# Design review: a minibinder against a VapC toxin

The binder covered a mostly helical surface of a type II toxin-antitoxin system VapC family toxin from an Acidobacteriota bacterium, where hydrophobic side chains lay among asparagines and charged residues. All structures and binding outcomes here were computed, not measured.

Target sequence: MSKPTSVLDSSAILAVLNAENGATNVEPLLSRSIVSSVNVAEVLTKLVERNISLKNALENFLKLGLKIVEFDVNQAAKVAELRPVTKHLGLSLGDRSCLSLAISENITAVTADKIWSSLNLCKVKVIR

Starting binder, 64 residues: MRDREEIERLARELARVNEQLFRFAKTGPPDSPADRREFLRLFRLQIRLVARLMAAIEREEREA

Predicted complex (target, then binder):
Amino acid sequence: MSKPTSVLDSSAILAVLNAENGATNVEPLLSRSIVSSVNVAEVLTKLVERNISLKNALENFLKLGLKIVEFDVNQAAKVAELRPVTKHLGLSLGDRSCLSLAISENITAVTADKIWSSLNLCKVKVIR
Amino acid sequence: MRDREEIERLARELARVNEQLFRFAKTGPPDSPADRREFLRLFRLQIRLVARLMAAIEREEREA
């Protein structure tokens, strides 16, 4: 795979799966985007809560075409480093996992959450 | 009851959608843009049908 253009957070992926406003802005990015395995856990959790079996949710998730980046100790350190500068916005561990990848890869973070637009840490695309 | 008939109908629809999704059985994304769009349409539909089926089951349980 060539260099990815975007990192998707959980809200952007869920917008696609739920056909929410903004989904059409994410759909063309799927084949050239990465996602943290922390955000994958969040999306799979939502699908399981909605009574999709884990096996089915995972199999179908993998067919979306996203490259999954495993969360390791180096990323954990980068996520922790982001806490002081993002605490005022209440961003979750998953949010900071997405942002840390966007920063380290120097690519756009894609989200449905407008609050991210106030960050000066990386390029942000708010999908609705 | 009407809820039981709806549950059976939704279950049949879901079974058809699952069969169609099974045709994308290889791991990884579908090969063509058209197949990727059809896969996404089916995955969205599966998610919606499961939600409707669960709601119908819950209504039947409350009324039974």

The binder's second helix supplied most of the starting contacts, while the preceding loop lay against target Lys63. Each trial made swaps in the incumbent, the best design so far, and was judged against it.

## Trial 1: E8A, F39H

Predicted binding was essentially unchanged by E8A and F39H, so the starting design stayed. Position 8, in the first helix, made no stable target contact. His39 kept phenylalanine's packing against target Asn60 and Lys63 and added a hydrogen bond to Asn60, but binder Gln46 lost its own, perhaps an even exchange.

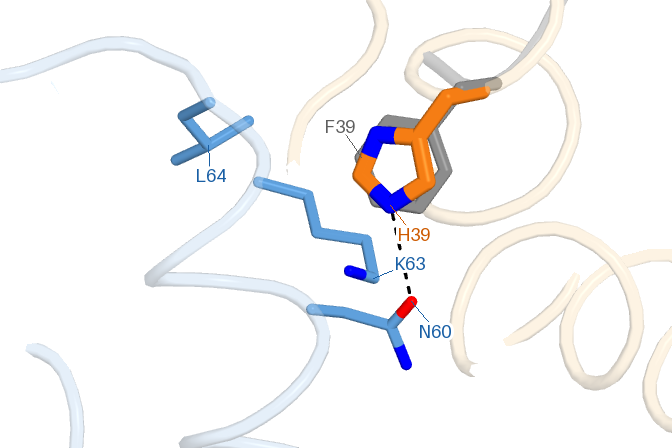
F39H beside target Asn60, Lys63 and Leu64, with the old side chain gray, the new one orange and target residues blue. Only one of the repeated predictions is pictured each time, with dashes for its possible hydrogen bonds; the discussion ignores those that don't recur across predictions.

## Trial 2: F24Q, P30E, F43V, R44L

Together, F24Q, P30E, F43V and R44L were predicted to impair binding severely, leaving no reliable pose. The replaced loop residues had touched target Lys63, Phe43 had rested on target Leu17 and Asn60, and Arg44 had formed a salt bridge with target Glu27. No single swap could be blamed.

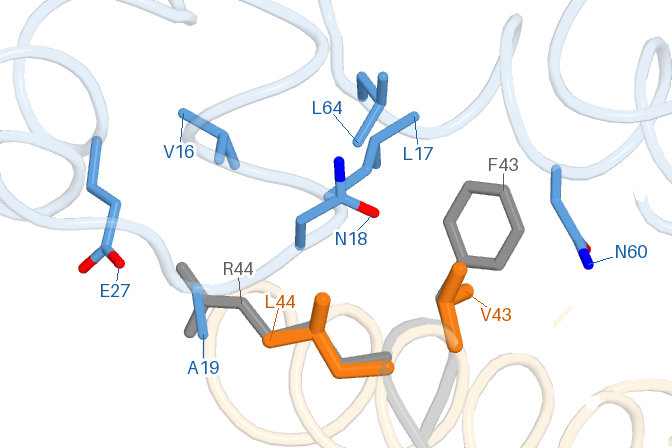
F43V and R44L overlaid on the incumbent's pose, near target Leu17, Glu27 and Asn60.

## Trial 3: A25L, F39L, L40Y, F43I

With A25L, F39L, L40Y and F43I, the modelled interaction got much weaker, and the binder could not be placed with confidence. Removing both aromatic rings beside target Asn60 while enlarging the side chain facing target Val16 may have spoiled the helix's fit.

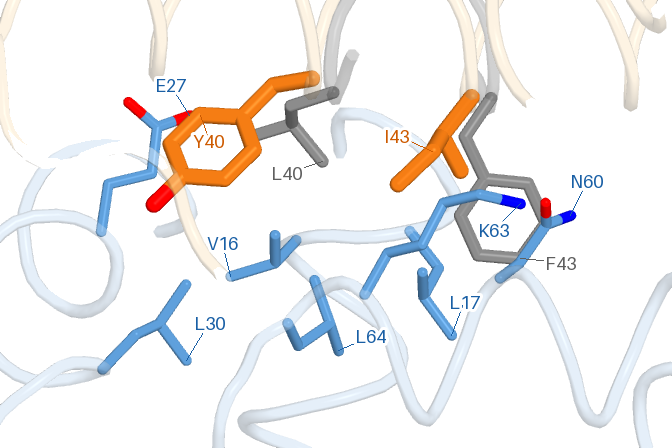
F43I and L40Y near target Val16, Leu17, Glu27 and Asn60.

## Trial 4: A25Y, F39Q, L40I, M54S

The swaps A25Y, F39Q, L40I and M54S greatly reduced predicted binding. Tyr25, Gln39 and Ser54 made hydrogen bonds to target Lys63, Asn60 and Asn51, respectively. However, position 40 lost target Glu27 and binder Phe24 left Lys63, suggesting that new polar contacts could not replace the original packing.

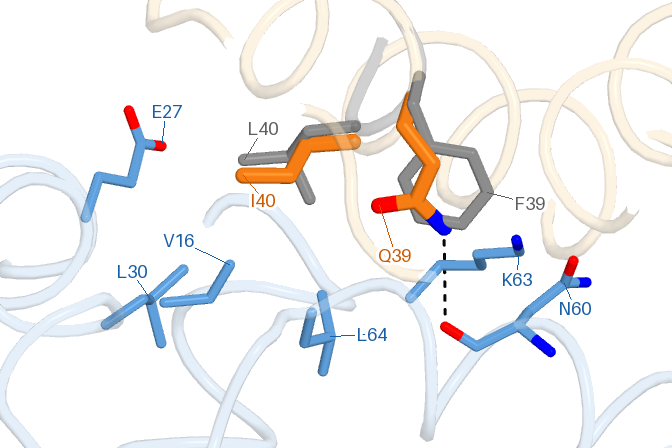
F39Q and L40I with target Val16, Glu27, Asn60 and Lys63.

## Trial 5: L21I, K26E, L40Q, F43I

Combining L21I, K26E, L40Q and F43I was predicted to destabilize the complex severely, and no dependable pose emerged. Binder positions 21 and 26 had made little or no target contact, so disturbed hydrophobic packing at 40 and 43 seemed the likelier cause.

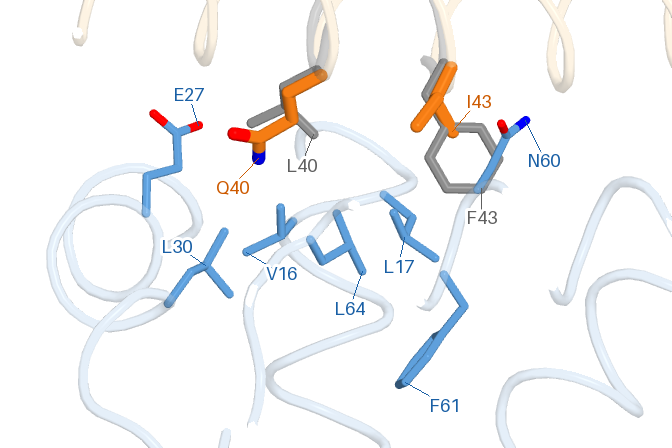
F43I and L40Q overlaid on the incumbent's pose, near target Val16, Leu17 and Asn60.

## Trial 6: A25F, R36Y

The modelled interaction got weaker with A25F and R36Y. Phe25, like alanine, only grazed target Lys63. On the second helix, Tyr36 replaced arginine's marginal contacts with packing against target Leu30 and Leu64 and a hydrogen bond to the latter's backbone. These gains did not explain the decline.

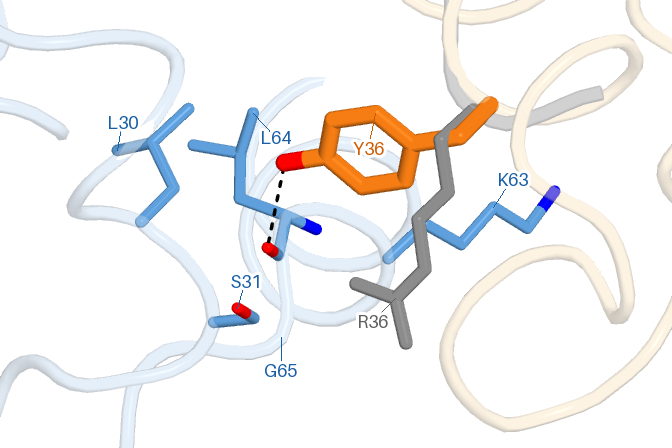
R36Y beside target Leu30, Ser31 and Leu64.

## Trial 7: F43W, M54Y

F43W and M54Y were predicted to improve binding, and this design became the incumbent. Trp43 kept phenylalanine's contacts with target Leu17 and Asn60 and also reached Leu47, Phe61 and Leu64, so its larger ring probably filled this hydrophobic patch better. Tyr54 lay against target Asn51 as methionine had, and binder Gln46 lost its bond to Asn60. Neither swap was tested alone.

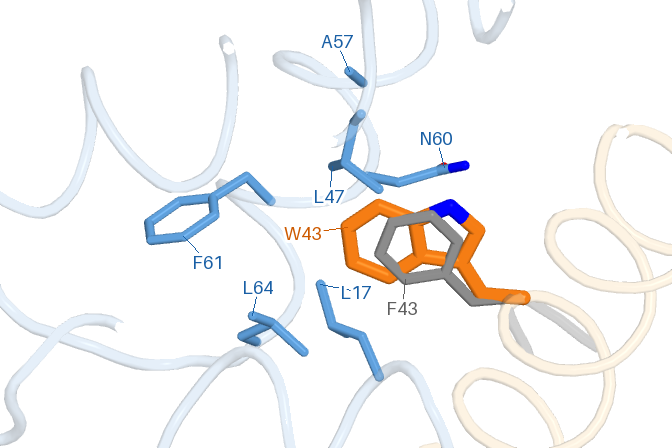
F43W among target Leu17, Leu47, Asn60, Phe61 and Leu64.

## Trial 8: F24H, I47V

Predicted binding fell sharply with F24H and I47V. In the loop, His24 lost both the packing and the backbone hydrogen bond that Phe24 had made with target Lys63. The shorter Val47 touched target Ile52 instead of target Leu47, so both loop and helix may have loosened.

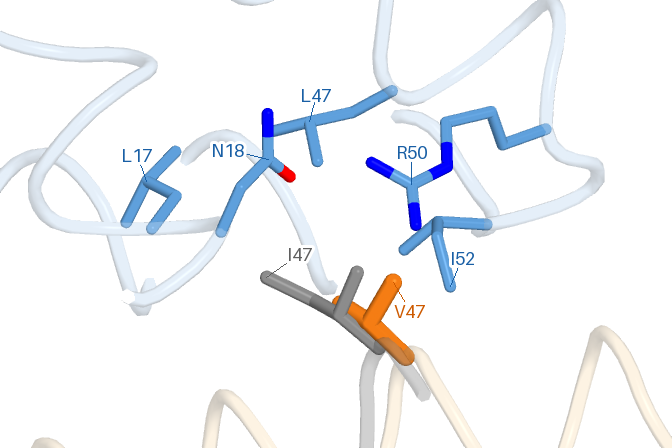
I47V near target Leu17, Leu47 and Ile52.

## Trial 9: W43V, I47L

W43V with I47L made the modelled interaction far weaker. Of tryptophan's partners, Val43 retained only target Asn60, while binder Leu47 shifted from target Leu47 to Leu17 and Ile52. Valine was probably too small to span the hydrophobic patch.

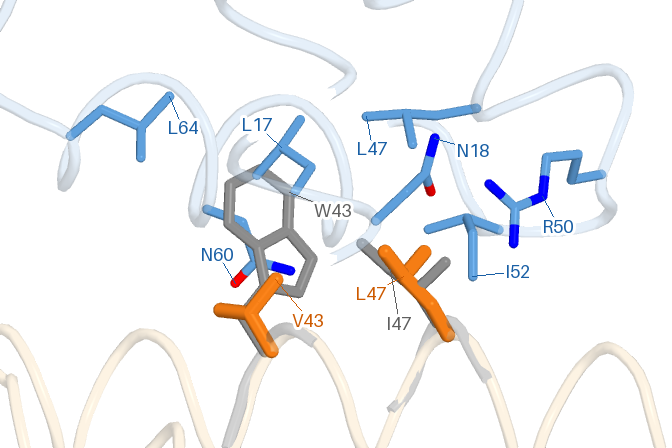
W43V and I47L with target Leu17, Leu47, Ile52 and Asn60.

## Trial 10: R36P, F39Y

The pair R36P and F39Y was predicted to destabilize the complex greatly. Tyr39 added hydrogen bonds to target Asn60, but binder Phe24 lost its backbone bond to target Lys63. Arg36 had only brushed target Ser31, so any harm from proline more likely came from distorting the second helix.

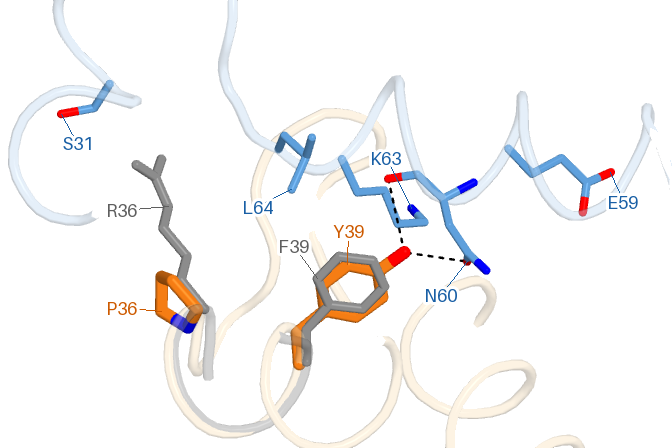
F39Y and R36P with target Ser31, Asn60 and Lys63.

## Trial 11: K26H, R44L

Predicted binding was reduced by K26H and R44L. Loop position 26 remained peripheral. Leu44 preserved packing against target Leu17 and Ala19 but lost the salt bridge to Glu27 and the hydrogen bond to the Val16 backbone, suggesting that arginine's charged tip mattered.

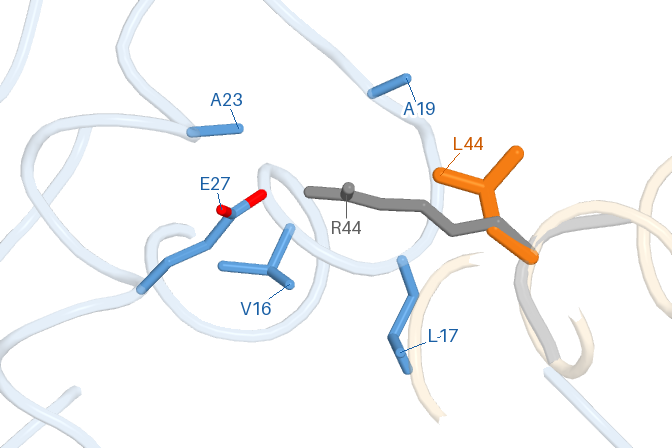
R44L beside target Val16, Leu17, Ala19 and Glu27.

## Trial 12: F24L, V50Y

After F24L and V50Y, the modelled interaction got weaker. Leu24 lost hold of target Lys63, although binder Ala25 took over the backbone bond. Tyr50 kept valine's packing against target Asn51 and Ile52 and hydrogen-bonded to Asn56, while binder Gln46 lost that partner. The bonds may simply have moved, leaving the lost ring uncompensated.

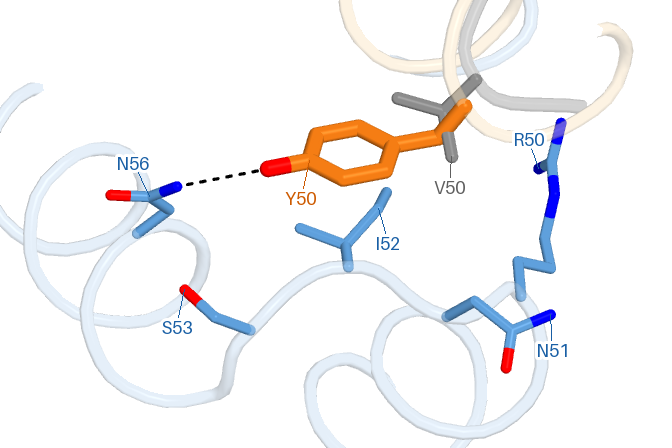
V50Y near target Asn51, Ile52 and Asn56.

## Trial 13: A25N, K26Q, G28H, W43F

A25N, K26Q, G28H and W43F were together predicted to impair binding. Back at phenylalanine, position 43 lost target Leu47, Phe61 and Leu64. This supported a role for tryptophan, though the loop also changed: Asn25 settled against target Lys63 and binder Phe24 lost its backbone bond there.

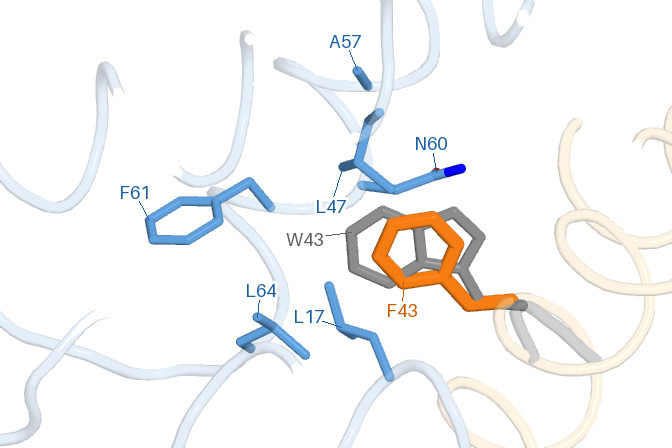
W43F among target Leu17, Leu47, Phe61 and Leu64.

## Trial 14: L40K, R44E

L40K and R44E reduced predicted binding drastically, with no trustworthy pose. Lys40 put a charge where leucine had met target Val16, and Glu44 replaced the positive partner of target Glu27 with a negative one, plausibly causing repulsion.

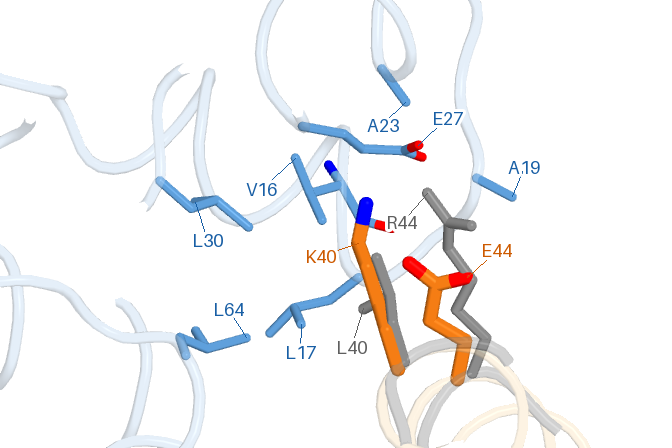
R44E and L40K overlaid on the incumbent's pose, near target Val16 and Glu27.

## Trial 15: R36F, L40F

The modelled interaction got much weaker with R36F and L40F. Both rings reached target Leu30, and Phe40 also gained target Leu64. Yet binder Trp43 lost target Leu47, and the loop lost its bond to target Lys63 and its packing against Gly65. The added bulk may have shifted the binder.

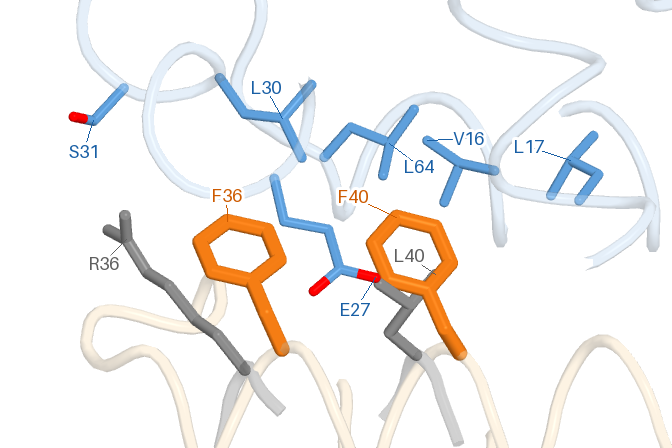
L40F and R36F with target Val16, Glu27, Leu30 and Leu64.

## Trial 16: G28V, L40A

G28V and L40A were predicted to impair binding greatly. Val28 made fuller contact than glycine with target Leu62 and Lys63, but Ala40 no longer reached target Val16 or Glu27. That gap was a plausible cause, as was loop strain from replacing a flexible glycine.

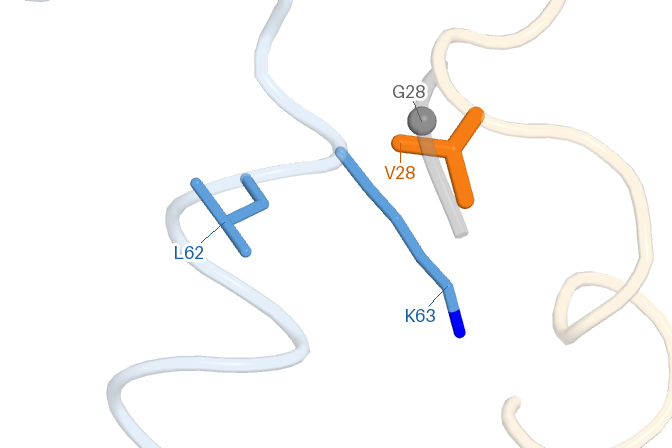
G28V beside target Leu62 and Lys63.

## Trial 17: R36I, Y54T

With R36I and Y54T, predicted binding was reduced. Ile36 made no lasting contact, and Thr54 traded tyrosine's packing against target Asn51 for a hydrogen bond. The binder's bonds to target Lys63 and Asn56 also disappeared, possibly outweighing the new one.

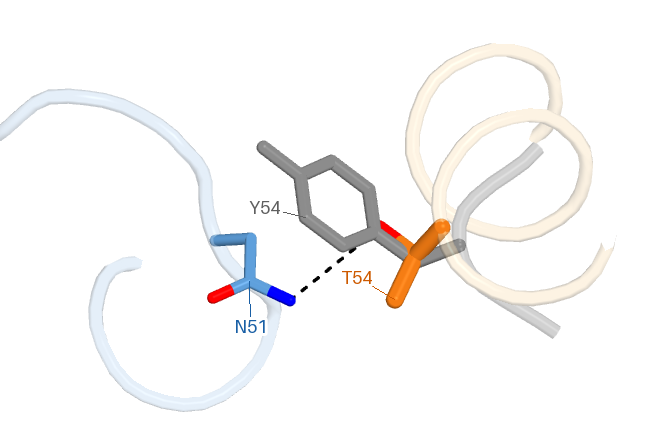
Y54T beside target Asn51.

## Trial 18: F22A, T27I, G28E, A64Q

The swaps F22A, T27I, G28E and A64Q were predicted to stabilize the complex, and all were kept. Where threonine had made no stable contact, Ile27 lay against target Glu59 and Leu62, and binder Pro29 gained target Lys63. Position 28 stayed marginal, and 22 and 64 stayed off the interface. Broader nonpolar loop packing was the likeliest explanation, though T27I was not isolated.

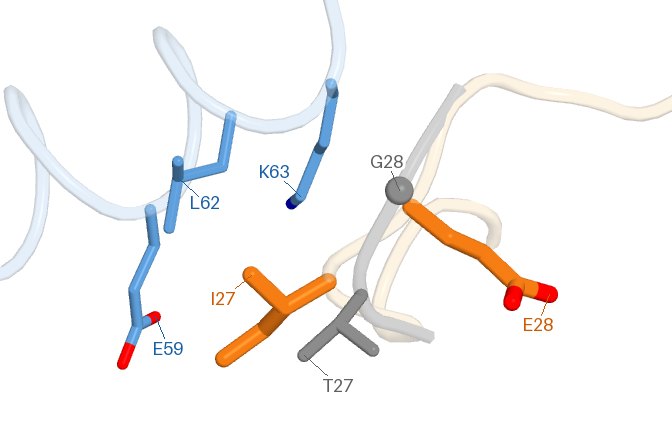
T27I and G28E near target Glu59, Leu62 and Lys63.

## The final design and what this target wants

The best design came from trial 18 and carried F22A, T27I, G28E, F43W, M54Y and A64Q. Its interface was confidently modelled, and predicted binding was improved over the start.

Final sequence: MRDREEIERLARELARVNEQLARFAKIEPPDSPADRREFLRLWRLQIRLVARLYAAIEREEREQ

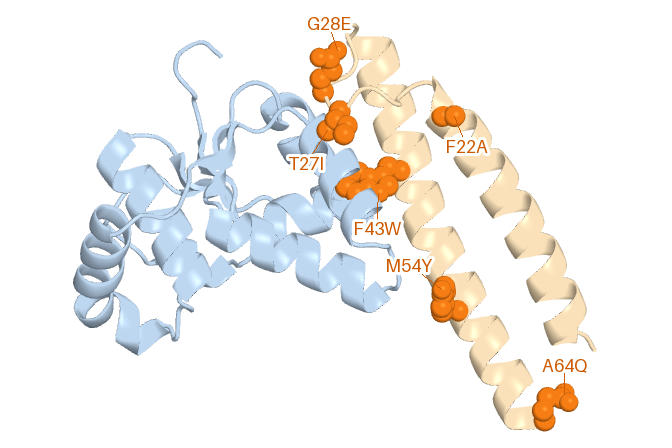
The whole final complex, with the target pale blue, the binder pale orange and side chains that differ from the start as orange spheres.

Because swaps always came in groups, preferences at single positions remained inferences. The predictions favored a large aromatic at binder position 43, best served by tryptophan against target Leu17, Leu47, Phe61 and Leu64. Beside it, they favored a medium-sized hydrophobic Leu40 against target Val16 and a positive Arg44 paired with target Glu27.

Along the same binder helix, the favored design kept Phe39, Ile47, Val50 and Tyr54 for packing, with the Gln46 amide bonded to target Asn56. In the loop, Phe24 supplied a backbone bond to target Lys63, while nonpolar Ile27 and Pro29 covered the surface around it.

The predictions disfavored designs that shrank binder position 43, removed the positive charge at 44, or replaced Leu40, Phe24 or even the lightly engaged Arg36. Extra hydrogen bonds or peripheral contacts generally brought no predicted benefit when established contacts were lost.